# Mutations in a minibinder against a Bacillota response regulator receiver domain-containing protein

Target sequence: MKILYIEDELDKANQVKMAITNYLNDVDVCIKMSYTTGIIAIKKNCYDVILIDMSLPLYDVKYDSDEDNDFETFAGIDIMKEMDRIGNKTAVIVITAFDVLGKNDKQVNIKQLDKDIKNEFGNQYLGIVQYDSSSLEWHQILINYIKKVHDENITSR

Starting binder, 80 residues: QSEDEKALEKIYEEKDALDEIKYAILDELDEVDDDDDEEEEELVEMLEVVLDERKKLYRKARKVLRRMRRRRRRRRRRRQ

In silico complex, binder last:
């Protein structure tokens, strides 16, 4: 199984990669640390699943407004839009950190983000994982999403 | 239509124009020979310029939206 992980925070990227390789055998995790290097990897290679961080430093105007806003401040949204534009149907998992999104108010925003991504990208988007460096709960959630891809690939043979 | 609404409309138009350029660059990247590192590097550099200009537009839009929210809050207070 080949996994592409697009994440600009090196410590988080290494922790997520270690979690995947510690729980799963025969998985190759490729890390790209920008929108541009991630897009090039998607265009040049085939992956079974793509992990995308939405905690990048781009401003999120959409989540500060009561109004509908088409500005995309997350590189991950731009990546998924390019995949959709070129017909790349690879499964996508979003990984985000509470520390970037804040506290209780950001939890509401994360639920809205999950809903918006599902509405726009449909079944290609598997779901959102809330990364928390102080807990291990997100490990099992992430591993369960990845296992769904593996099980679906076996049954669709 | 307020001055803030006109400013946002212009920002969205500029964003759309930048996105058209972005998509043209991305289409050219699909056609680059895997061995042609120089052409790929040129296209990547152009893409990074476009992405930086989009970032500036996001910051500009955020300022306008904050101003509009402050005006809405002031109107609510005056009704009380």

The binder lays two helices across a mostly helical site. At one end, binder I11, Y12, K15, Y58 and A61 surround target F71. In the middle, binder V44, L47, E48 and L51 cover target Y35 and T36, while binder L26 rests against target K43 and E82. Binder D27, D30, E40, R54 and R72 form salt bridges with target R85, K43, K44, D78 and E67, respectively.

All structures and outcomes here come from prediction, and none from measurement. Each variant is built on the current lead, initially the starting binder, and its mutations are kept only if it improves on that lead. Target residues are marked as such, and all others belong to the binder.

Variant 1. With E40S/R54V/R69Q, the binder is predicted to bind far less avidly. In the lead, E40 and R54 pair with target K44 and D78, while R69 only brushes target V61 and D64. All three charges go, and the variant has no reliable placement on the target. Lost polar contacts are a plausible cause, though no single mutation can be blamed.

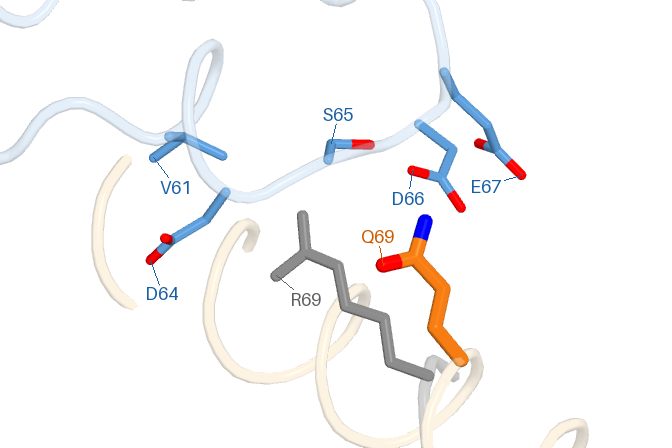
R69Q overlaid on the lead's pose, with the old side chain in gray, the new one in orange, and target V61, D64, S65, D66 and E67 in blue. These views use one predicted model apiece and draw its polar contacts as dashes; only those that persist from model to model count as bonds in the text.

Variant 2. If I11L/E42F/R59A/K60E is made, predicted binding is comparable. L11 sits against target F71 as isoleucine does, and positions 42, 59 and 60 make no lasting target contact before or after. The one interface mutation keeps its aliphatic character, which probably explains the tolerance.

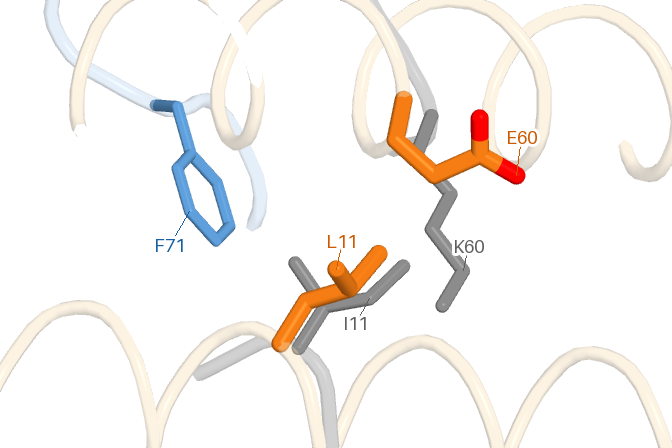
I11L and K60E, shown with target F71.

Variant 3. The L26I/Y58H/R69E change is predicted to hurt binding badly. L26 lies against target K43 and E82, and Y58 spans target F71, E72 and T73. Isoleucine branches closer to the backbone, histidine offers a smaller ring, and E69 brings an acid near target D64. Any could contribute, but the modelled complex is too uncertain to show new contacts.

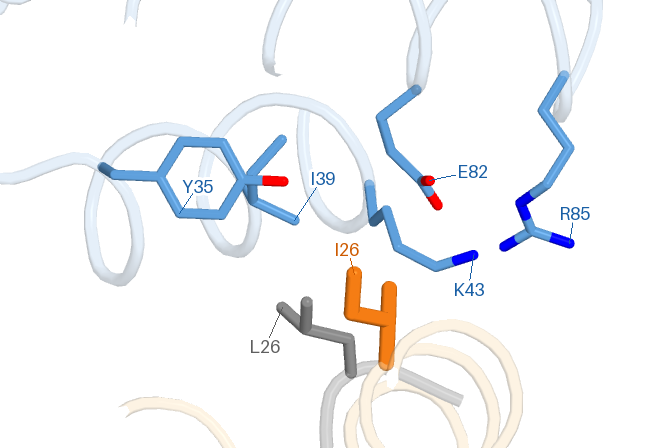
L26I with target Y35, I39, K43, E82 and R85.

Variant 4. With Y12L/Y58M/R72E, the binder is expected to bind less avidly. Both tyrosines' contacts with target F71 disappear, as does the salt bridge from R72 to target E67. The binder shifts: L51 gains target L58, but I11 and K15 leave target F71 and V44 leaves target T36. Uncovering the phenylalanine probably accounts for part of the loss.

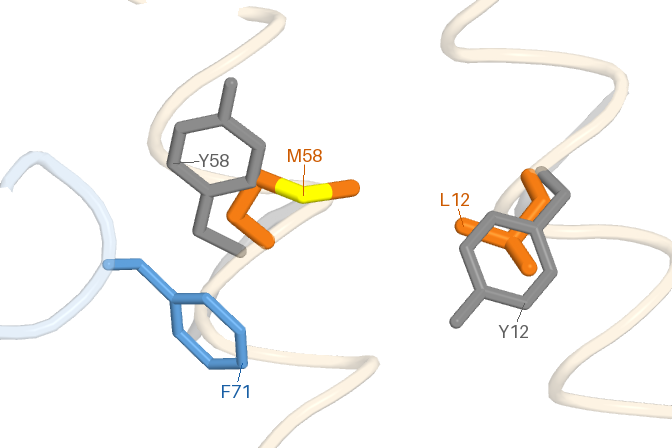
Y58M and Y12L with target F71, the old binder overlaid on the new pose.

Variant 5. If Y23N/L26A/Y58S/R69L is made, predicted binding is much poorer. No dependable complex emerges. Three large side chains shrink, presumably removing surface that Y23 offers to target R85, L26 to target K43 and E82, and Y58 to the region around target F71.

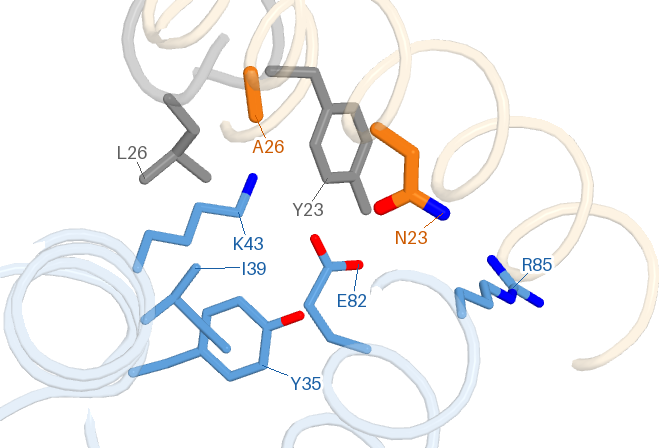
L26A and Y23N with target Y35, I39, K43, E82 and R85.

Variant 6. The K15I/L26H/R59V change hurts computed binding. H26 keeps leucine's partners, adds target I39 and hydrogen-bonds to target Y35, while position 59 stays out of contact. However, the binder shifts, and positions 11, 12, 15 and 58 all lose target F71. That loss appears to outweigh the gains, which also include E40 against target I40.

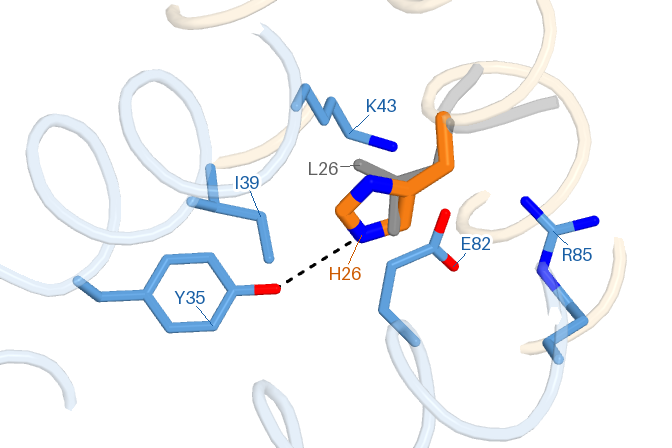
L26H with target Y35, I39, K43, E82 and R85.

Variant 7. With K22M/R54M/R69K, the binder is predicted to bind much less avidly. K22 and R69 only graze the target in the lead, whereas R54 pairs with target D78. Methionine lacks arginine's charged, hydrogen-bonding tip, a possible cause that cannot be checked because the variant's placement is uncertain.

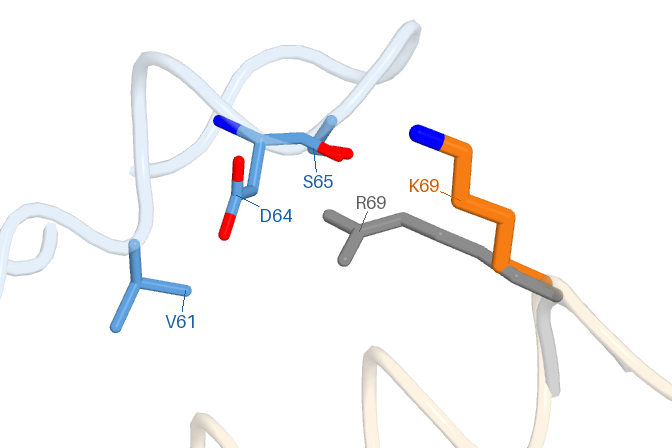
R69K overlaid on the lead's pose, with target V61, D64 and S65.

Variant 8. If E40D/V44I/E48I is made, binding is expected to be far poorer. Isoleucine cannot supply E48's side-chain hydrogen bond to target T36, I44 adds bulk beside the same threonine, and D40 has less reach toward target K44. These are inferences from the lead, since the variant yields no trustworthy complex.

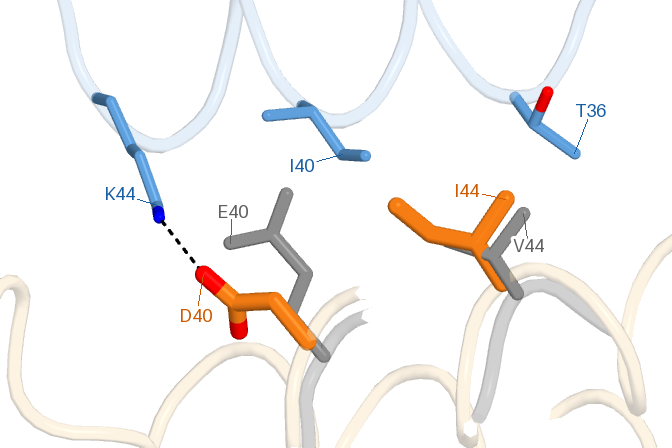
V44I and E40D with target T36, I40 and K44.

Variant 9. The K22Y/L47N/L57F/R62I change sharply weakens predicted binding. Of the four original residues, only L47 makes a firm contact, with target T36. A polar amide may cover the threonine's methyl group less well than leucine does, but no clear binding mode remains to examine.

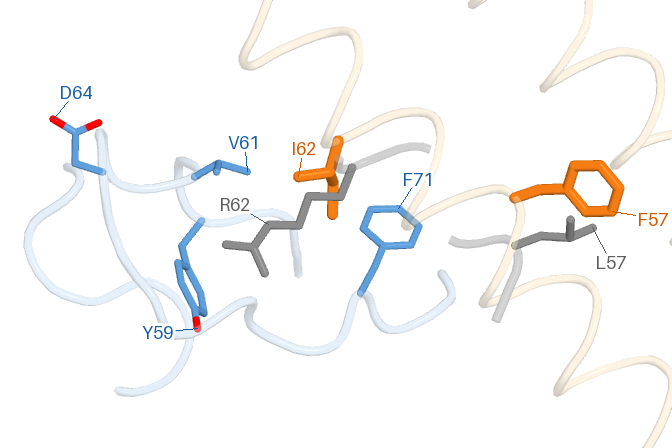
R62I and L57F with target Y59, V61, D64 and F71.

Variant 10. With I11K/L47I/E48I, the binder is expected to bind far less avidly. Lysine puts a charge where I11 meets target F71. Beside target T36, two β-branched residues replace a leucine and a hydrogen-bonding glutamate. The variant cannot be placed reliably, perhaps because both patches are disturbed.

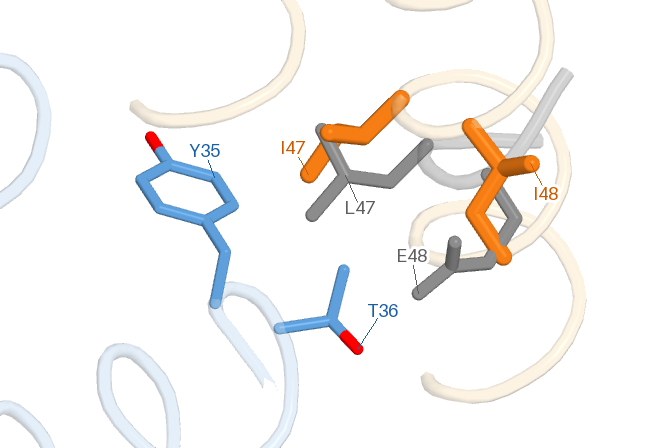
L47I and E48I with target Y35 and T36.

Variant 11. If K15L/L26N/D30A/E48S is made, computed binding is much poorer. The lead uses K15 against target F71, L26 and D30 against target K43, and E48 against target T36. Losing hydrophobic surface at 26 and the carboxylate at 48 may matter, but the new contacts are unresolved.

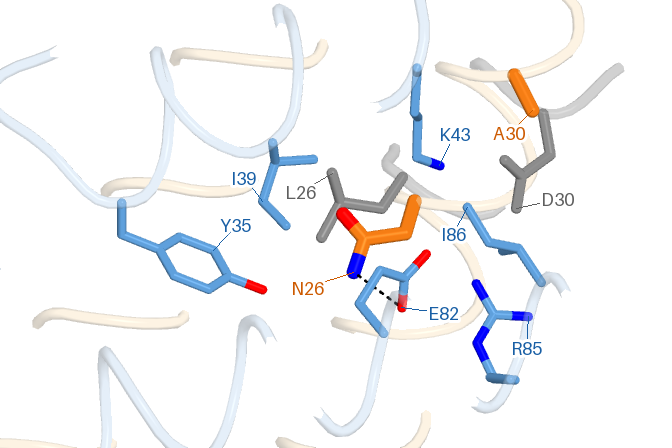
L26N and D30A with target residues including K43, E82 and I86.

Variant 12. The K55G/L57F/R69Q change is predicted to hurt binding severely. No convincing complex forms, although K55 has no lasting target contact and L57 and R69 have only marginal ones. The contacts do not explain this result, though glycine might destabilize the second helix. The starting binder remains the current lead.

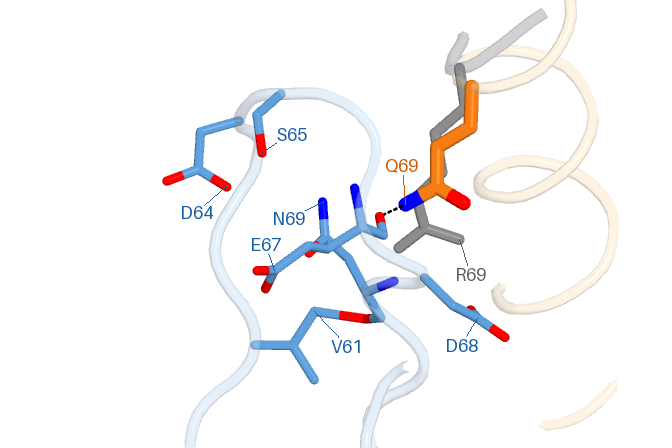
R69Q with target residues including V61, D64 and E67.

Variant 13. With Y12R/V44A/A61G, the binder is predicted to bind more avidly. Position 12 trades contact with target F71 for a salt bridge to target D70, while the smaller A44 and G61 ease away from target T36 and F71. The binder shifts, bringing L8 onto target F71 and both L29 and E40 onto target I40. The new charge pair and reduced bulk may allow a better fit, though their effects cannot be separated. This becomes the current lead.

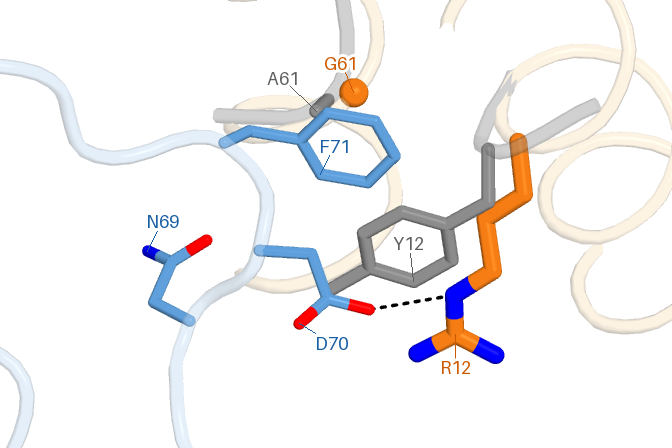
Y12R and A61G with target N69, D70 and F71.

Variant 14. If D30Q/D34N/E48D/Y58M is made, predicted binding is better. Q30 gives up the salt bridge to target K43 but lies against it and target I86, and no longer holds a negative charge near target E82. N34, in the loop, meets target K44 more fully and hydrogen-bonds to target K43, as the backbones of L29 and V32 now do. These neutral partners may replace the salt bridge without its accompanying repulsion. D48 preserves the contacts with target T36, and M58 keeps target F71 but loses target T73. R54's salt bridge to target D78 also goes, so it seems dispensable here. All four mutations join the current lead.

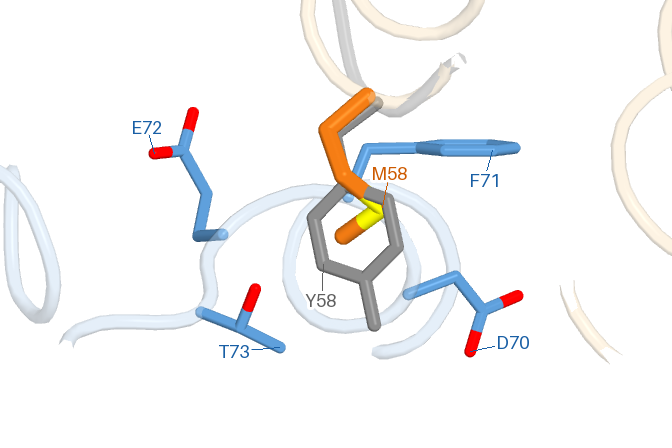
Y58M with target D70, F71, E72 and T73.

Variant 15. The D27L/L47F/R72K change greatly weakens modelled binding. L27 cannot keep the salt bridge to target R85, and F47 may crowd target Y35 and T36, where leucine fits. R72 only skims target E67 in this lead, making it a less likely cause. The variant has no well-defined position on the target.

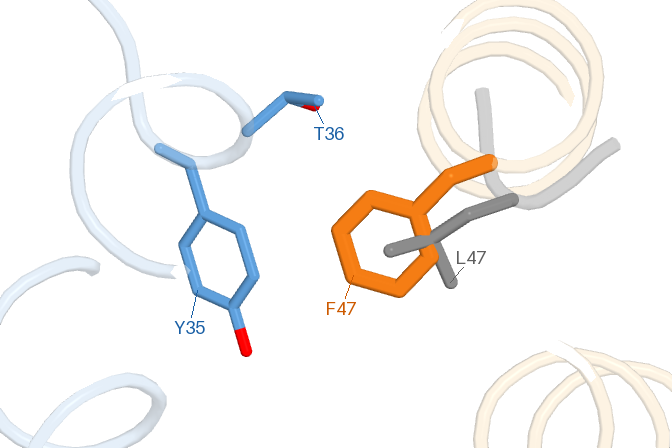
L47F with target Y35 and T36.

Variant 16. With K15E/L26I/R54Y, the binder is expected to bind less avidly. Position 15 stays marginal, I26 adds target I39 to its contact with target E82, and Y54 loses arginine's hydrogen bond to target T73. As the binder shifts, K22 gains salt bridges to target D78 and E82, but R62 loses its packing and hydrogen bond with target F71. Gains elsewhere again seem unable to repay losses around that residue.

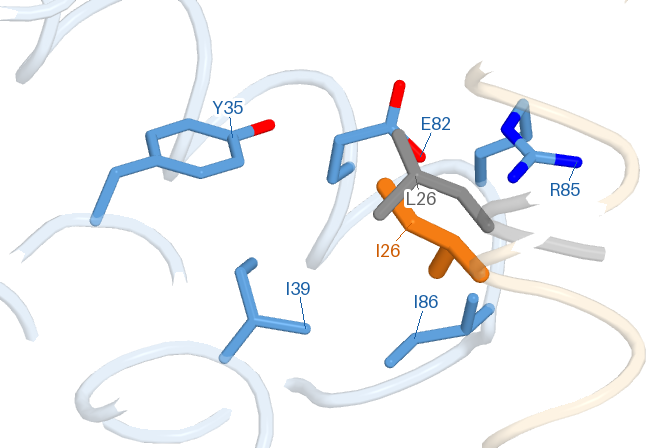
L26I with target Y35, I39, E82, R85 and I86.

Variant 17. If L8F/L26P/L47F/L65F is made, predicted binding is far poorer. L8 and L65 flank target F71 and L47 covers target Y35 and T36, so larger rings may not fit. Proline probably distorts the first helix where L26 meets target E82. No reliable complex is available to distinguish these explanations.

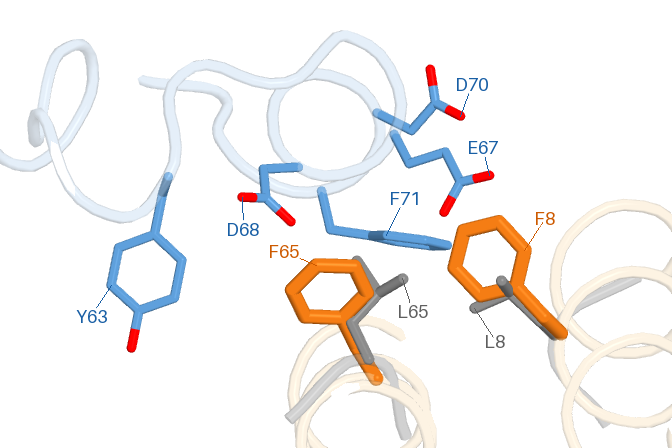
L65F and L8F overlaid on the lead's pose, with target Y63, E67, D68, D70 and F71.

Variant 18. The I11M/V32D/G61V change is predicted to hurt binding greatly. V61 now presses on target F71, but M11 hardly reaches it and R62 loses its hydrogen bond to that residue's backbone. In the loop, D32 loses the backbone bond to target K43, and N34 releases target K43 and K44. R54 regains target D78, apparently too little to offset damage at both ends.

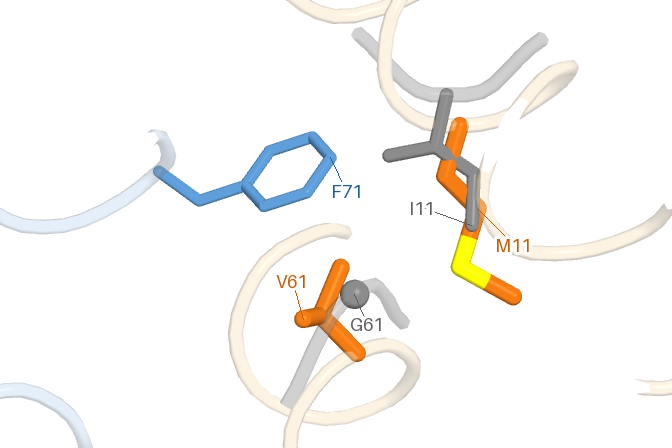
G61V and I11M with target F71.

Variant 19. With K22Q/V32L/M58L/R69K, the binder is expected to bind about as before. Q22 only brushes target Y35, L32 retains the backbone bond to target K43, and L58 touches target T73 as well as target F71. K69 exchanges contact with target Y63 for a salt bridge to target D68. The main interactions survive, which likely explains the tie, and the current lead stays.

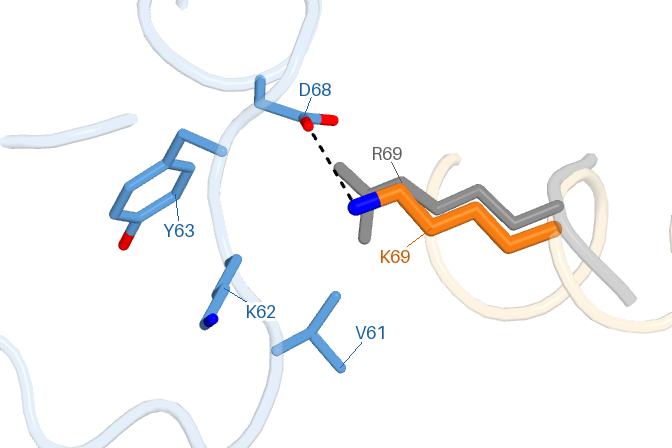
R69K with target V61, K62, Y63 and D68.

The best design is variant 14, which carries Y12R/D30Q/D34N/V44A/E48D/Y58M/A61G. It is predicted to bind far better than the starting binder, and its interface is modelled with confidence.

Final sequence: QSEDEKALEKIREEKDALDEIKYAILDELQEVDNDDDEEEEELAEMLDVVLDERKKLMRKGRKVLRRMRRRRRRRRRRRQ

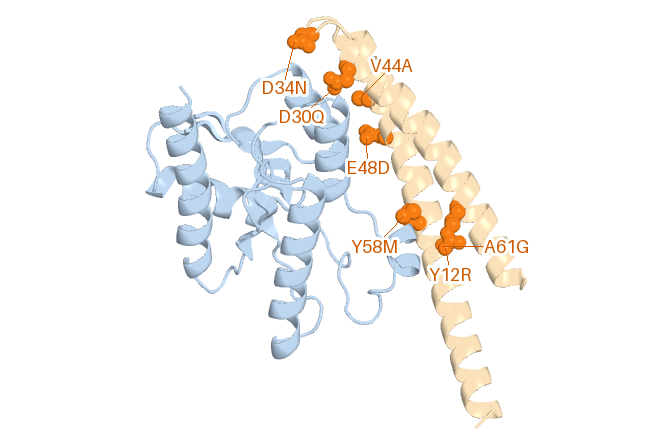
The final complex, with the target in pale blue, the binder in pale orange, and side chains that differ from the start as orange spheres.

The predictions favor a binder that encloses target F71. Aliphatic side chains at 8, 11 and 65, with methionine or leucine at 58, cover the ring. Arginines at 12 and 62 lie against it while bonding to target D70 and the backbone of target F71. Small residues at 44 and 61 accompany this fit, though neither is tested alone.

In the middle of the site, the predictions favor leucines at 47 and 51 over target Y35 and T36, an acid at 48 to hydrogen-bond with that threonine, and R54 bonding to target T73. L26 covers target E82, while Y23 and an acidic residue at 27 hold target R85. Near the binder's loop, the favored arrangement has neutral amides at 30 and 34, backbone hydrogen bonds from 29 and 32 to target K43, L29 against target I40, and E40 paired with target K44.

The predictions disfavor mutations that uncover target F71 or pull the loop from target K43, even when they add salt bridges elsewhere. Every variant that replaces L26, L47 or R54, or removes the acid at 48, also fares worse, although each carries other mutations that may share the blame.